# Reading a Binder Interface on a SIN3-Type Helical Domain

The target is Paired amphipathic helix protein SIN3 4-like, from the IRL clade; the sequence may be one domain of it. SIN3 proteins are scaffolds for transcriptional repression, and their paired amphipathic helix domains typically grip helices from partner proteins.

Target sequence: MSGSSSANNVISTDDTLVYLDEIKDAFKDEVEKFNDFIEIMRDFKERRIDVEDVASRVKELFKEHEELLMKFNNYLPDEYKISPQ

Starting binder sequence: EEEESEEEVRRFFERLEEFMRDFLRGGSGDFEDFRRALDERFDEAFERFEDDRDFVLVILLYFAYYLKVYLRARR

The predicted pose of the binder on its target:
């Protein structure tokens, strides 16, 4: 029963590679959603959307994958964290 | 071949961690200066891996992560 520590929100490259594999598995039959996720993040990097838009679109994209949605919070500023349904 | 790309991504992020440490320690610039410097480094990575959707997504996720880390450290 060791608690998970959110006190250090350190994300490693390995953590992100694991997350990628989980997303690929979740969307293996929905390749358009994987591409949509890439485009949401690309739009953010290119400043076409802001972080509020990212959170909204990702919440909808991952609505059937709540565990993946919660992991996405590791990449968002704390004030924009997404709540589960 | 995919193993080779994964190693290149890891090395890129190792250099990013050094950049991040030096930027925060140096106390240089504001958020826009940081974001511009980060954009330049990530644009280089995008050109390297642009045909690999998996690593493009990894790179984009880490871009968001480093912005979060900077905002957290700036108090």
């Amino acid at each position: 029963m060791s608690g998970s520590s959110s006190a250090n929100n350190v994300i490693s490259t390995d953590d992100t590679l694991v997350y990628l594999d989980e997303i690929k598995d979740a969307f293996k039959d929905e390749v358009e959603k994987f591409n949509d996720f890439i485009e949401i993040m690309r739009d953010f990097k290119e400043r076409r959307i802001d972080v509020e838009d990212v959170a909204s679109r990702v919440k909808e994209l991952f609505k059937e994958h709540e565990e993946l949605l919660m992991k996405f919070n590791n990449y968002l500023p704390d004030e924009y964290k997404i709540s589960p349904q | 071949e995919e193993e080779e790309s994964e190693e290149e991504v890891r090395r890129f992020f190792e250099r990013l961690e050094e950049f991040m440490r030096d930027f925060l320690r140096g106390g240089s610039g504001d958020f826009e200066d940081f974001r511009r410097a980060l954009d330049e480094r990530f644009d280089e990575a995008f050109e390297r891996f642009e045909d690999d959707r998996d690593f493009v997504l990894v790179i984009l996720l880490y871009f968001a992560y480093y912005l979060k880390v900077y905002l957290r450290a700036r108090r």

The target site is a greasy groove between helices, lined by L17, L20, F34, F37, I38, M41, F72 and Y75. Its rim is polar and charged: K24, R42, K45 and R47 are positive, D14 and D78 negative. A loop from N9 to S12 runs along one edge. The binder is a 75-residue bundle of three helices. Helix 3 fills the groove with L57, V58, L60 and L61, while helices 1 and 2 mostly work the rim.

Every structure and outcome below is calculated by computer, not measured in a laboratory. Each round is compared with the current lead, the best design so far.

## Round 1: R10K + L61A + F63M

Could I trouble you to assess whether R10K + L61A + F63M turns this binder into a better or a worse binder?

Prediction: A far worse binder. The lead stays as it was. On helix 1, R10 forms a salt bridge with target D14. On helix 3, L61 sits among T16, Y19, F72 and Y75, and F63 lies against F44 and K45. With the mutations, the model can't place the binder with confidence, so the new contacts can't be read. L61A probably contributes, since alanine is too small to fill a greasy pocket, but the three changes are not separated.

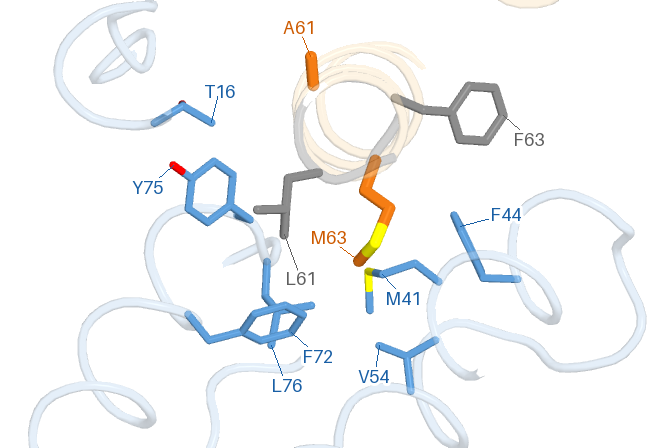
Close-up of L61A and F63M, with the old side chains gray, the new ones orange and target residues including T16, F44, F72 and Y75 blue. Here and below, any dashes link polar atoms that lie close in one sampled model; the discussion ignores those that don't recur across predictions.

## Round 2: E32R + Y65R

I only have budget for variants that improve binding. Does E32R + Y65R qualify?

Prediction: It doesn't; binding goes down. The lead is unchanged. E32, on helix 2, pairs with target R47, and R32 has no lasting contact. On helix 3, the Y65 side chain hydrogen-bonds to the backbone of I11 and packs against I11 and Y75; R65 keeps only the hydrogen bond. The binder also settles into a different pose. Putting a positive charge where E32 faced positive R47 is a likely part of the cost, though Y65R may matter as much.

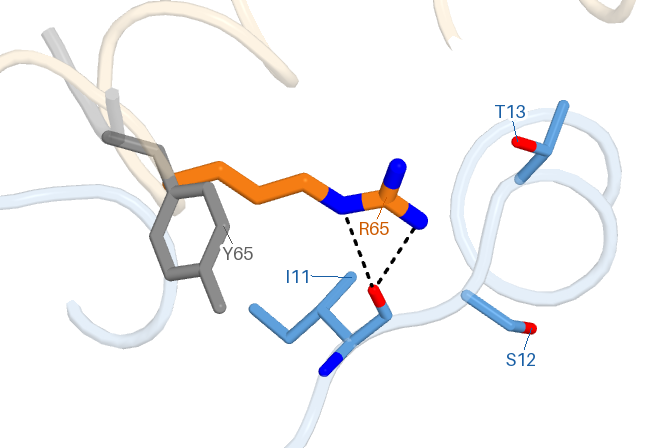
Close-up of Y65R, with the old binder laid onto the new pose, near target residues I11, S12 and T13.

## Round 3: R35L + V58I

Had the designers chosen R35L + V58I, would the binder have held onto the target more firmly?

Prediction: No, far less firmly. The lead stands. On helix 2, the R35 side chain hydrogen-bonds to the backbone of F44 and K45 and lies against R47; L35 keeps only the contact with R47. On helix 3, I58 still covers T16 and L20 and adds L17. Nearby, E32 loses its salt bridge with R47 while D39 gains one. The likelier culprit is R35L, because leucine can't form those hydrogen bonds, but the pair was tried only together.

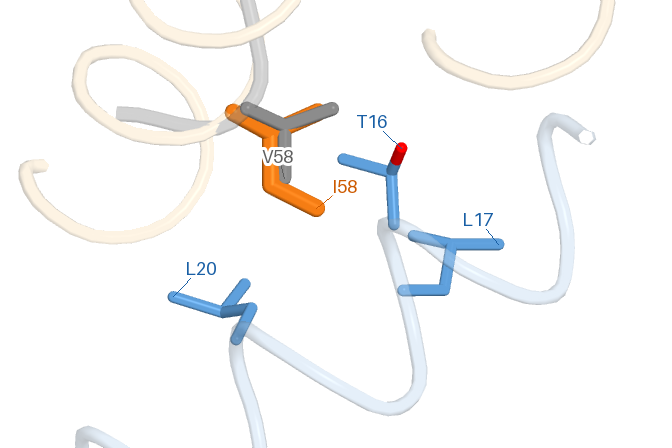
Close-up of V58I beside target residues T16, L17 and L20.

## Round 4: L60Q + K68R

If you have time, could you check for me whether L60Q + K68R gives the target a stronger partner than the current lead?

Prediction: No, a far weaker one. The lead holds. Both residues are on helix 3. L60 packs against M41, R42 and K45; K68 hydrogen-bonds to the backbone of N74 and L76 and rests on L76 and P77. The mutated binder has no reliable placement, so its contacts say nothing. Glutamine's polarity is a poor match for greasy M41, which may explain much of the loss, while K68R keeps the positive charge.

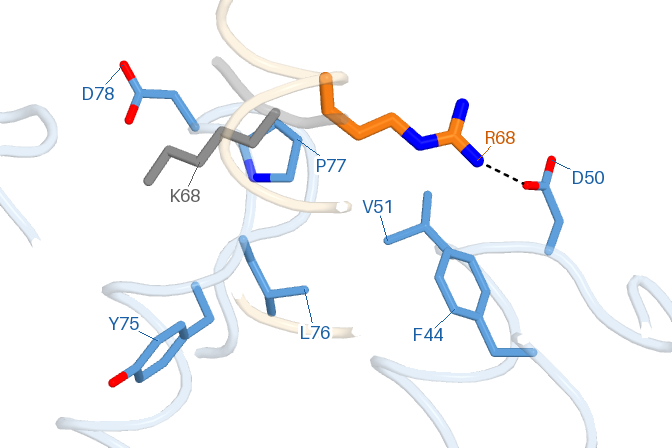
Close-up of K68R near target residues Y75, L76, P77 and D78.

## Round 5: R53P + Y62R

Could you please describe how the R53P + Y62R variant fares against the target compared with the current lead?

Prediction: It fares better, and becomes the new lead. Both sites are on helix 3. R53 hydrogen-bonds to N35 and packs on I38; P53 only grazes F34 and I38. Y62 hydrogen-bonds to the backbone of I11 and T13; R62 reaches the backbone of I11 and S12, plus T16 itself. V58 now also meets L17. Arginine, with several hydrogen-bonding groups, plausibly suits this polar edge, but the gain belongs to the pair.

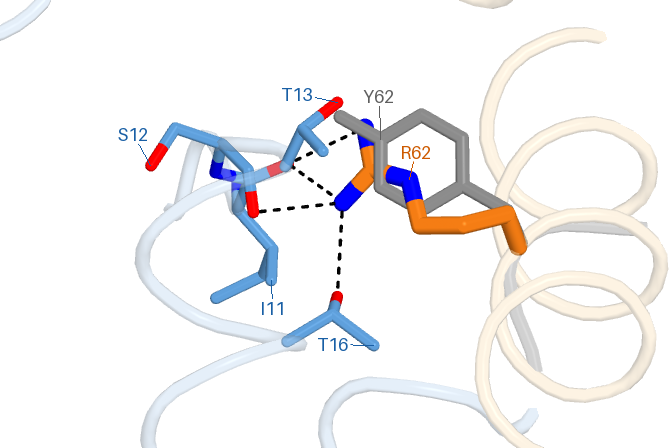
Close-up of Y62R near target residues I11, S12, T13 and T16.

## Round 6: F63Y + Y70F

Could I trouble you to assess whether F63Y + Y70F turns this binder into a better or a worse binder?

Prediction: A better binder, so both mutations are carried forward. On helix 3, Y63 packs on F44 and K45 just as F63 did. Residue 70, also on helix 3, has no lasting target contact before or after. Tyrosine keeps the aromatic ring, which fits the preserved packing, but the contacts don't explain the improvement.

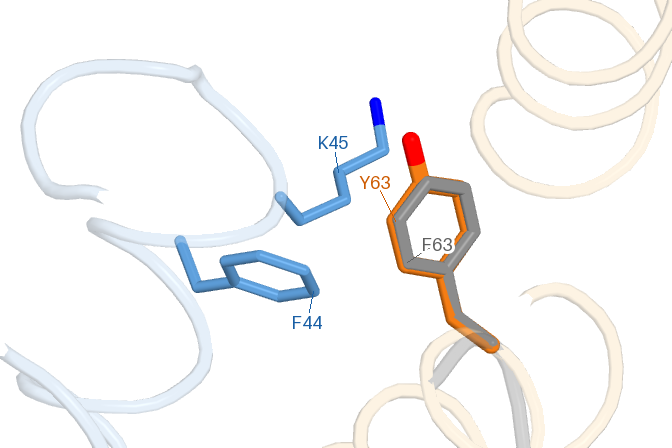
Close-up of F63Y against target residues F44 and K45.

## Round 7: V9L + E14R

I only have budget for variants that improve binding. Does V9L + E14R qualify?

Prediction: It qualifies; binding goes up, and the lead now carries L9 and R14. Both lie on helix 1. V9 made only a marginal touch on T13, which L9 gives up, and residue 14 has no lasting contact either way. Nothing at the interface accounts for the gain. An effect within the binder itself is possible, but these contacts can't show it.

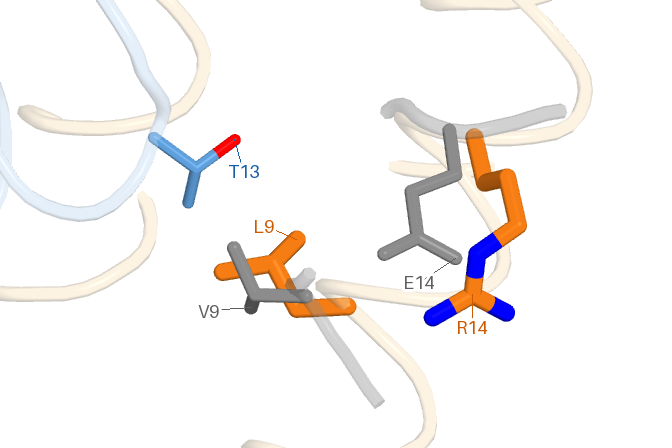
Close-up of V9L and E14R near target residue T13.

## Round 8: E2S + L16I + V56T

Had the designers chosen E2S + L16I + V56T, would the binder have held onto the target more firmly?

Prediction: Yes, more firmly, and all three join the lead. Residues 2 and 16, on helix 1, have no lasting target contact before or after. T56, on helix 3, skims I38 and R42 as V56 did. Elsewhere, D39 now packs on K45 and K68 on P77. Those small additions may help, but they don't show which mutation matters.

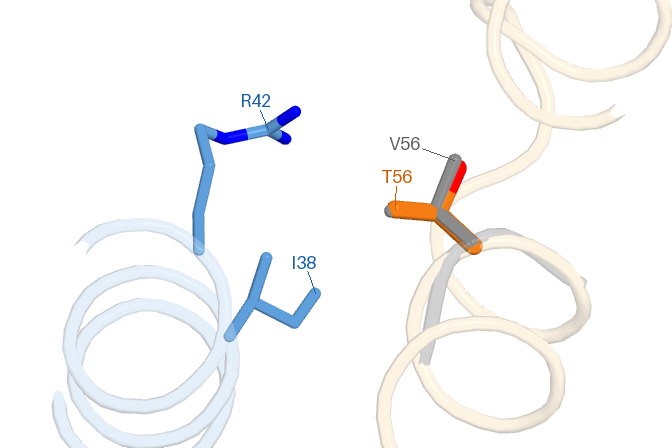
Close-up of V56T near target residues I38 and R42.

## Round 9: K68I + L71M

If you have time, could you check for me whether K68I + L71M gives the target a stronger partner than the current lead?

Prediction: No, an equivalent one, so the lead is kept. On helix 3, K68 hydrogen-bonds to the backbone of N73, N74 and L76, packs nearby and pairs with D78. I68 loses all the polar links but packs on Y75, L76 and P77. M71 stays on P77 as L71 did. Isoleucine's greasy surface probably compensates for the lost polar contacts.

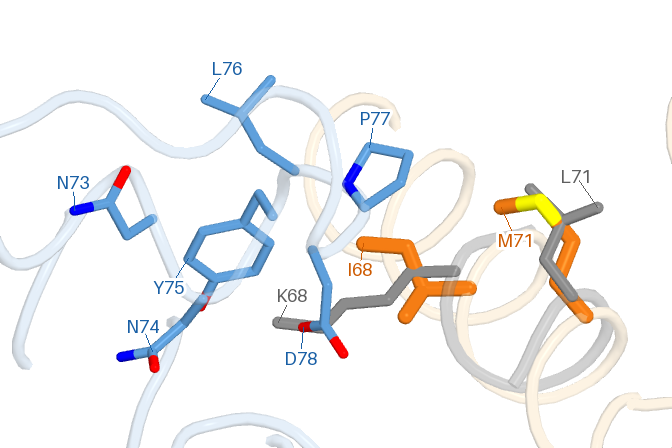
Close-up of K68I and L71M near target residues N74, Y75, L76, P77 and D78.

## Round 10: E32Y + P53D

Could you please describe how the E32Y + P53D variant fares against the target compared with the current lead?

Prediction: It fares about equally, and the lead remains. On helix 2, Y32 gives up E32's salt bridge with R47. On helix 3, D53 packs on I38, where P53 barely reached it and F34. K68 loses its packing on P77. The salt bridge to R47 seems to add little by itself, perhaps because charges at a rim are already well served by water.

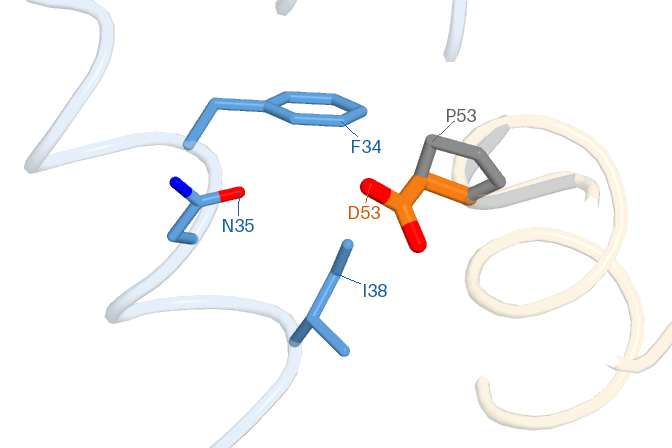
Close-up of P53D near target residues F34, N35 and I38.

## Round 11: E6D + L67H + R72K

Could I trouble you to assess whether E6D + L67H + R72K turns this binder into a better or a worse binder?

Prediction: A far worse binder; the lead is untouched. D6, on helix 1, still packs on L17. On helix 3, H67 stays against F44, but K72 only brushes D78, where R72 formed a salt bridge. R35 also loses its hydrogen bond to the backbone of F44 and its packing there. Histidine is more polar than leucine and may suit F44 less well, though the contacts don't fully explain so large a drop.

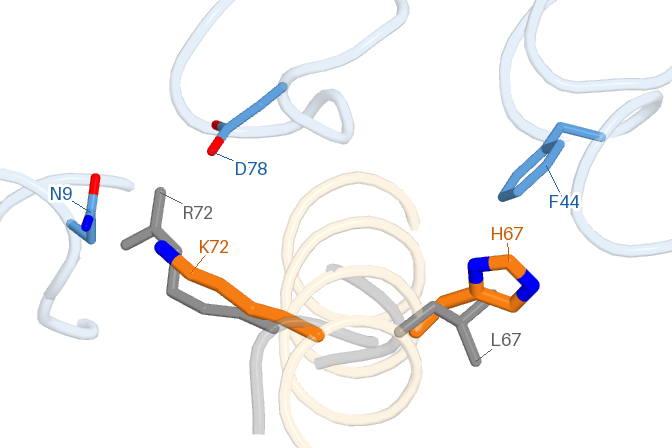
Close-up of L67H and R72K near target residues N9, F44 and D78.

## Round 12: D39E + D54N

I only have budget for variants that improve binding. Does D39E + D54N qualify?

Prediction: It doesn't; binding is flat, and the lead stays. On helix 2, D39 pairs with K45 and R47; E39 keeps only R47. On helix 3, N54 still packs on L20 and K24 but loses D54's salt bridge with K24, as expected for a neutral side chain. K68 also loses contacts with P77 and D78. The retained packing may be enough to hold the balance.

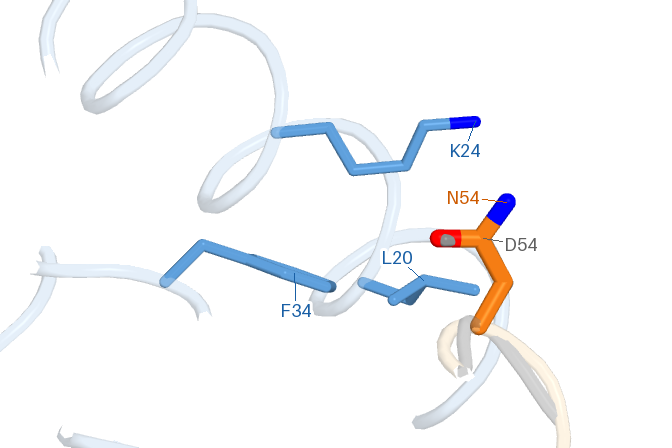
Close-up of D54N near target residues L20, K24 and F34.

## Round 13: E6K + R62G

Had the designers chosen E6K + R62G, would the binder have held onto the target more firmly?

Prediction: No, about as firmly as before. The lead doesn't change. K6, on helix 1, packs on L17 as E6 did. On helix 3, G62 has no side chain to replace R62's hydrogen bonds to I11, S12 and T16. R10 now touches T13 and F55 touches L17, while K68 loses D78. Those new contacts may offset what R62 gave.

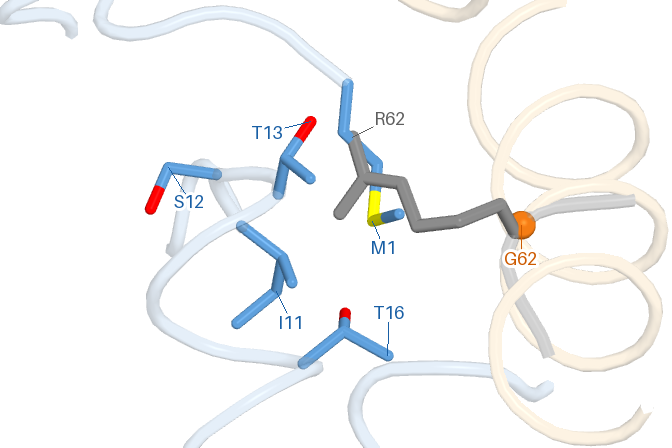
Close-up of R62G near target residues I11, S12, T13 and T16.

## Round 14: E32Y + R62L

If you have time, could you check for me whether E32Y + R62L gives the target a stronger partner than the current lead?

Prediction: No, a weaker one, so the lead survives. Y32 again loses the link to R47. L62 keeps R62's packing on T16 but none of its hydrogen bonds, and V58 loses L17. Lost hydrogen bonds alone are a poor explanation, since G62 loses them too in an even result. Leucine's greasy bulk on a polar edge is a likelier cost, though E32Y is also present.

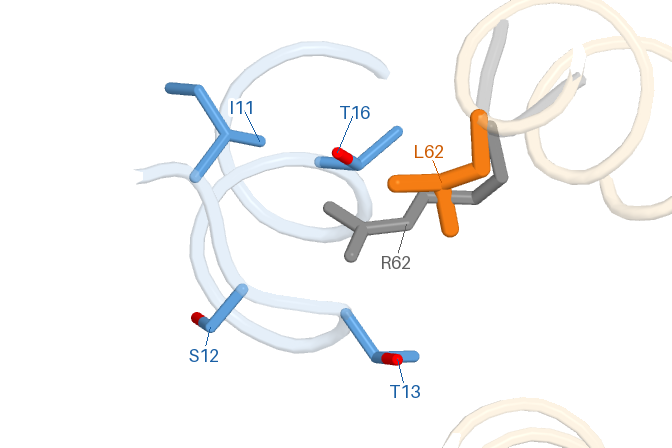
Close-up of R62L near target residues I11, S12, T13 and T16.

## Round 15: R10L + R62Y

Could you please describe how the R10L + R62Y variant fares against the target compared with the current lead?

Prediction: It fares worse, and the lead stays put. L10 swaps R10's salt bridge with D14 for packing on T13. Y62 actually makes more contacts than R62, touching I11, S12, T13 and T16. Yet V58 loses L17 and L61 loses F37, both in the groove. Tyrosine's bulk may disturb that packing, but R10L could share the blame.

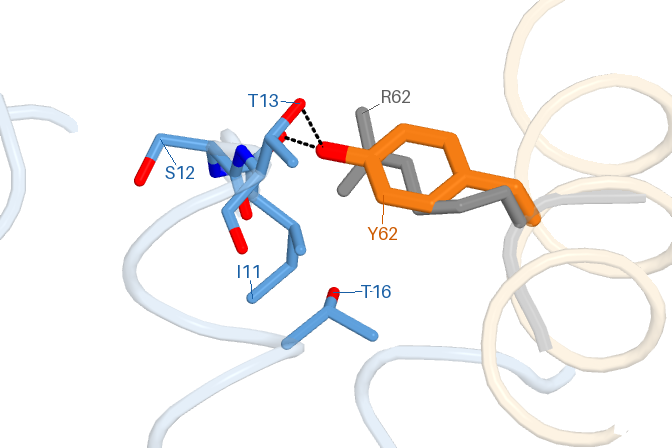
Close-up of R62Y near target residues I11, S12, T13 and T16.

## Round 16: R10A + E32Q + P53T

Could I trouble you to assess whether R10A + E32Q + P53T turns this binder into a better or a worse binder?

Prediction: Neither; it stays comparable, and the lead is retained. A10 loses the salt bridge with D14 and touches nothing lasting. Q32 replaces a salt bridge to R47 with a hydrogen bond, and T53 packs on F34. Neutral glutamine can still hydrogen-bond, which may soften the loss of charge.

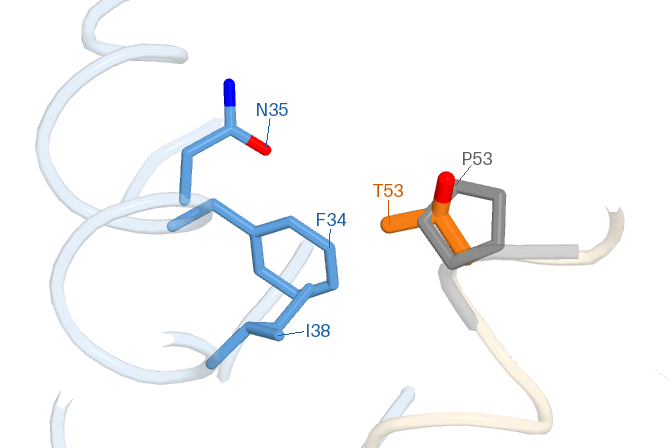
Close-up of P53T near target residues F34, N35 and I38.

## Round 17: R10Y + L71M

I only have budget for variants that improve binding. Does R10Y + L71M qualify?

Prediction: It doesn't; binding is flat, and the lead stands. Y10 trades R10's salt bridge for a hydrogen bond to D14, with packing on T13, D14 and L17. M71 remains on P77, while K68 loses D78. Tyrosine can both pack and hydrogen-bond, which plausibly makes up for the missing charge.

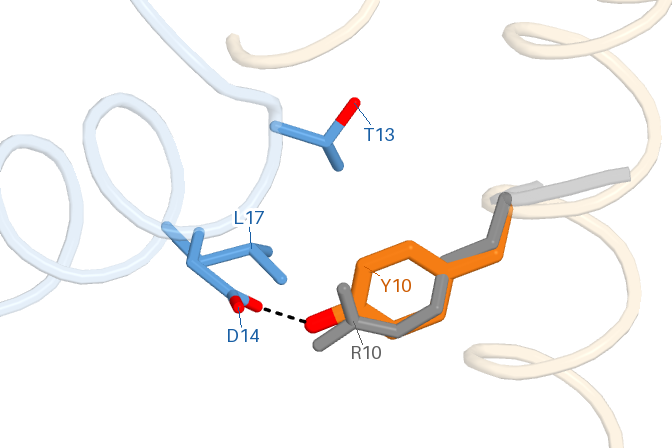
Close-up of R10Y near target residues T13, D14 and L17.

## The Best Design

The overall best is the lead set in Round 8, carrying E2S, V9L, E14R, L16I, R53P, V56T, Y62R, F63Y and Y70F. It is predicted to bind far better than the start.

Final binder sequence: ESEESEEELRRFFRRIEEFMRDFLRGGSGDFEDFRRALDERFDEAFERFEDDPDFTLVILLRYAYYLKVFLRARR

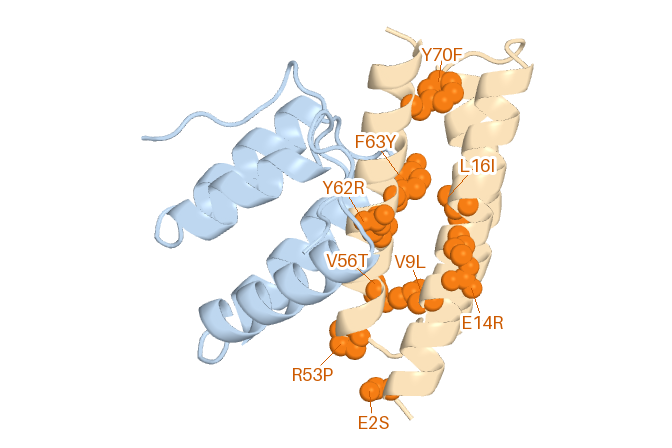
The whole final complex, with the target pale blue, the binder pale orange and the side chains that differ from the start shown as orange spheres.

## What This Target Wants from a Binder

The predictions favor a greasy ridge on helix 3. L57, V58, L60 and L61 fill the groove, and the groups containing L61A or L60Q fare far worse, so large nonpolar side chains look safest there. Aromatic residues suit position 63 against F44 and K45, and position 65 beside I11 and Y75. Leucine at 67 is the safer choice against F44.

Around the rim, the predictions favor keeping R35, whose side chain reaches the backbone of F44, and acidic residues at 39, 43 and 54 facing lysines, although D39E + D54N is tolerated. Position 62 accepts arginine or glycine, while tyrosine and leucine appear in weaker variants. Positions 10, 32 and 53 tolerate several replacements, but arginine at 32, facing R47, is best avoided. Position 68 can be lysine or isoleucine.

Most of these mutations were tried in groups, so such lessons are leanings, not proofs. Some gains came from residues with little or no target contact, and the interface alone doesn't explain them.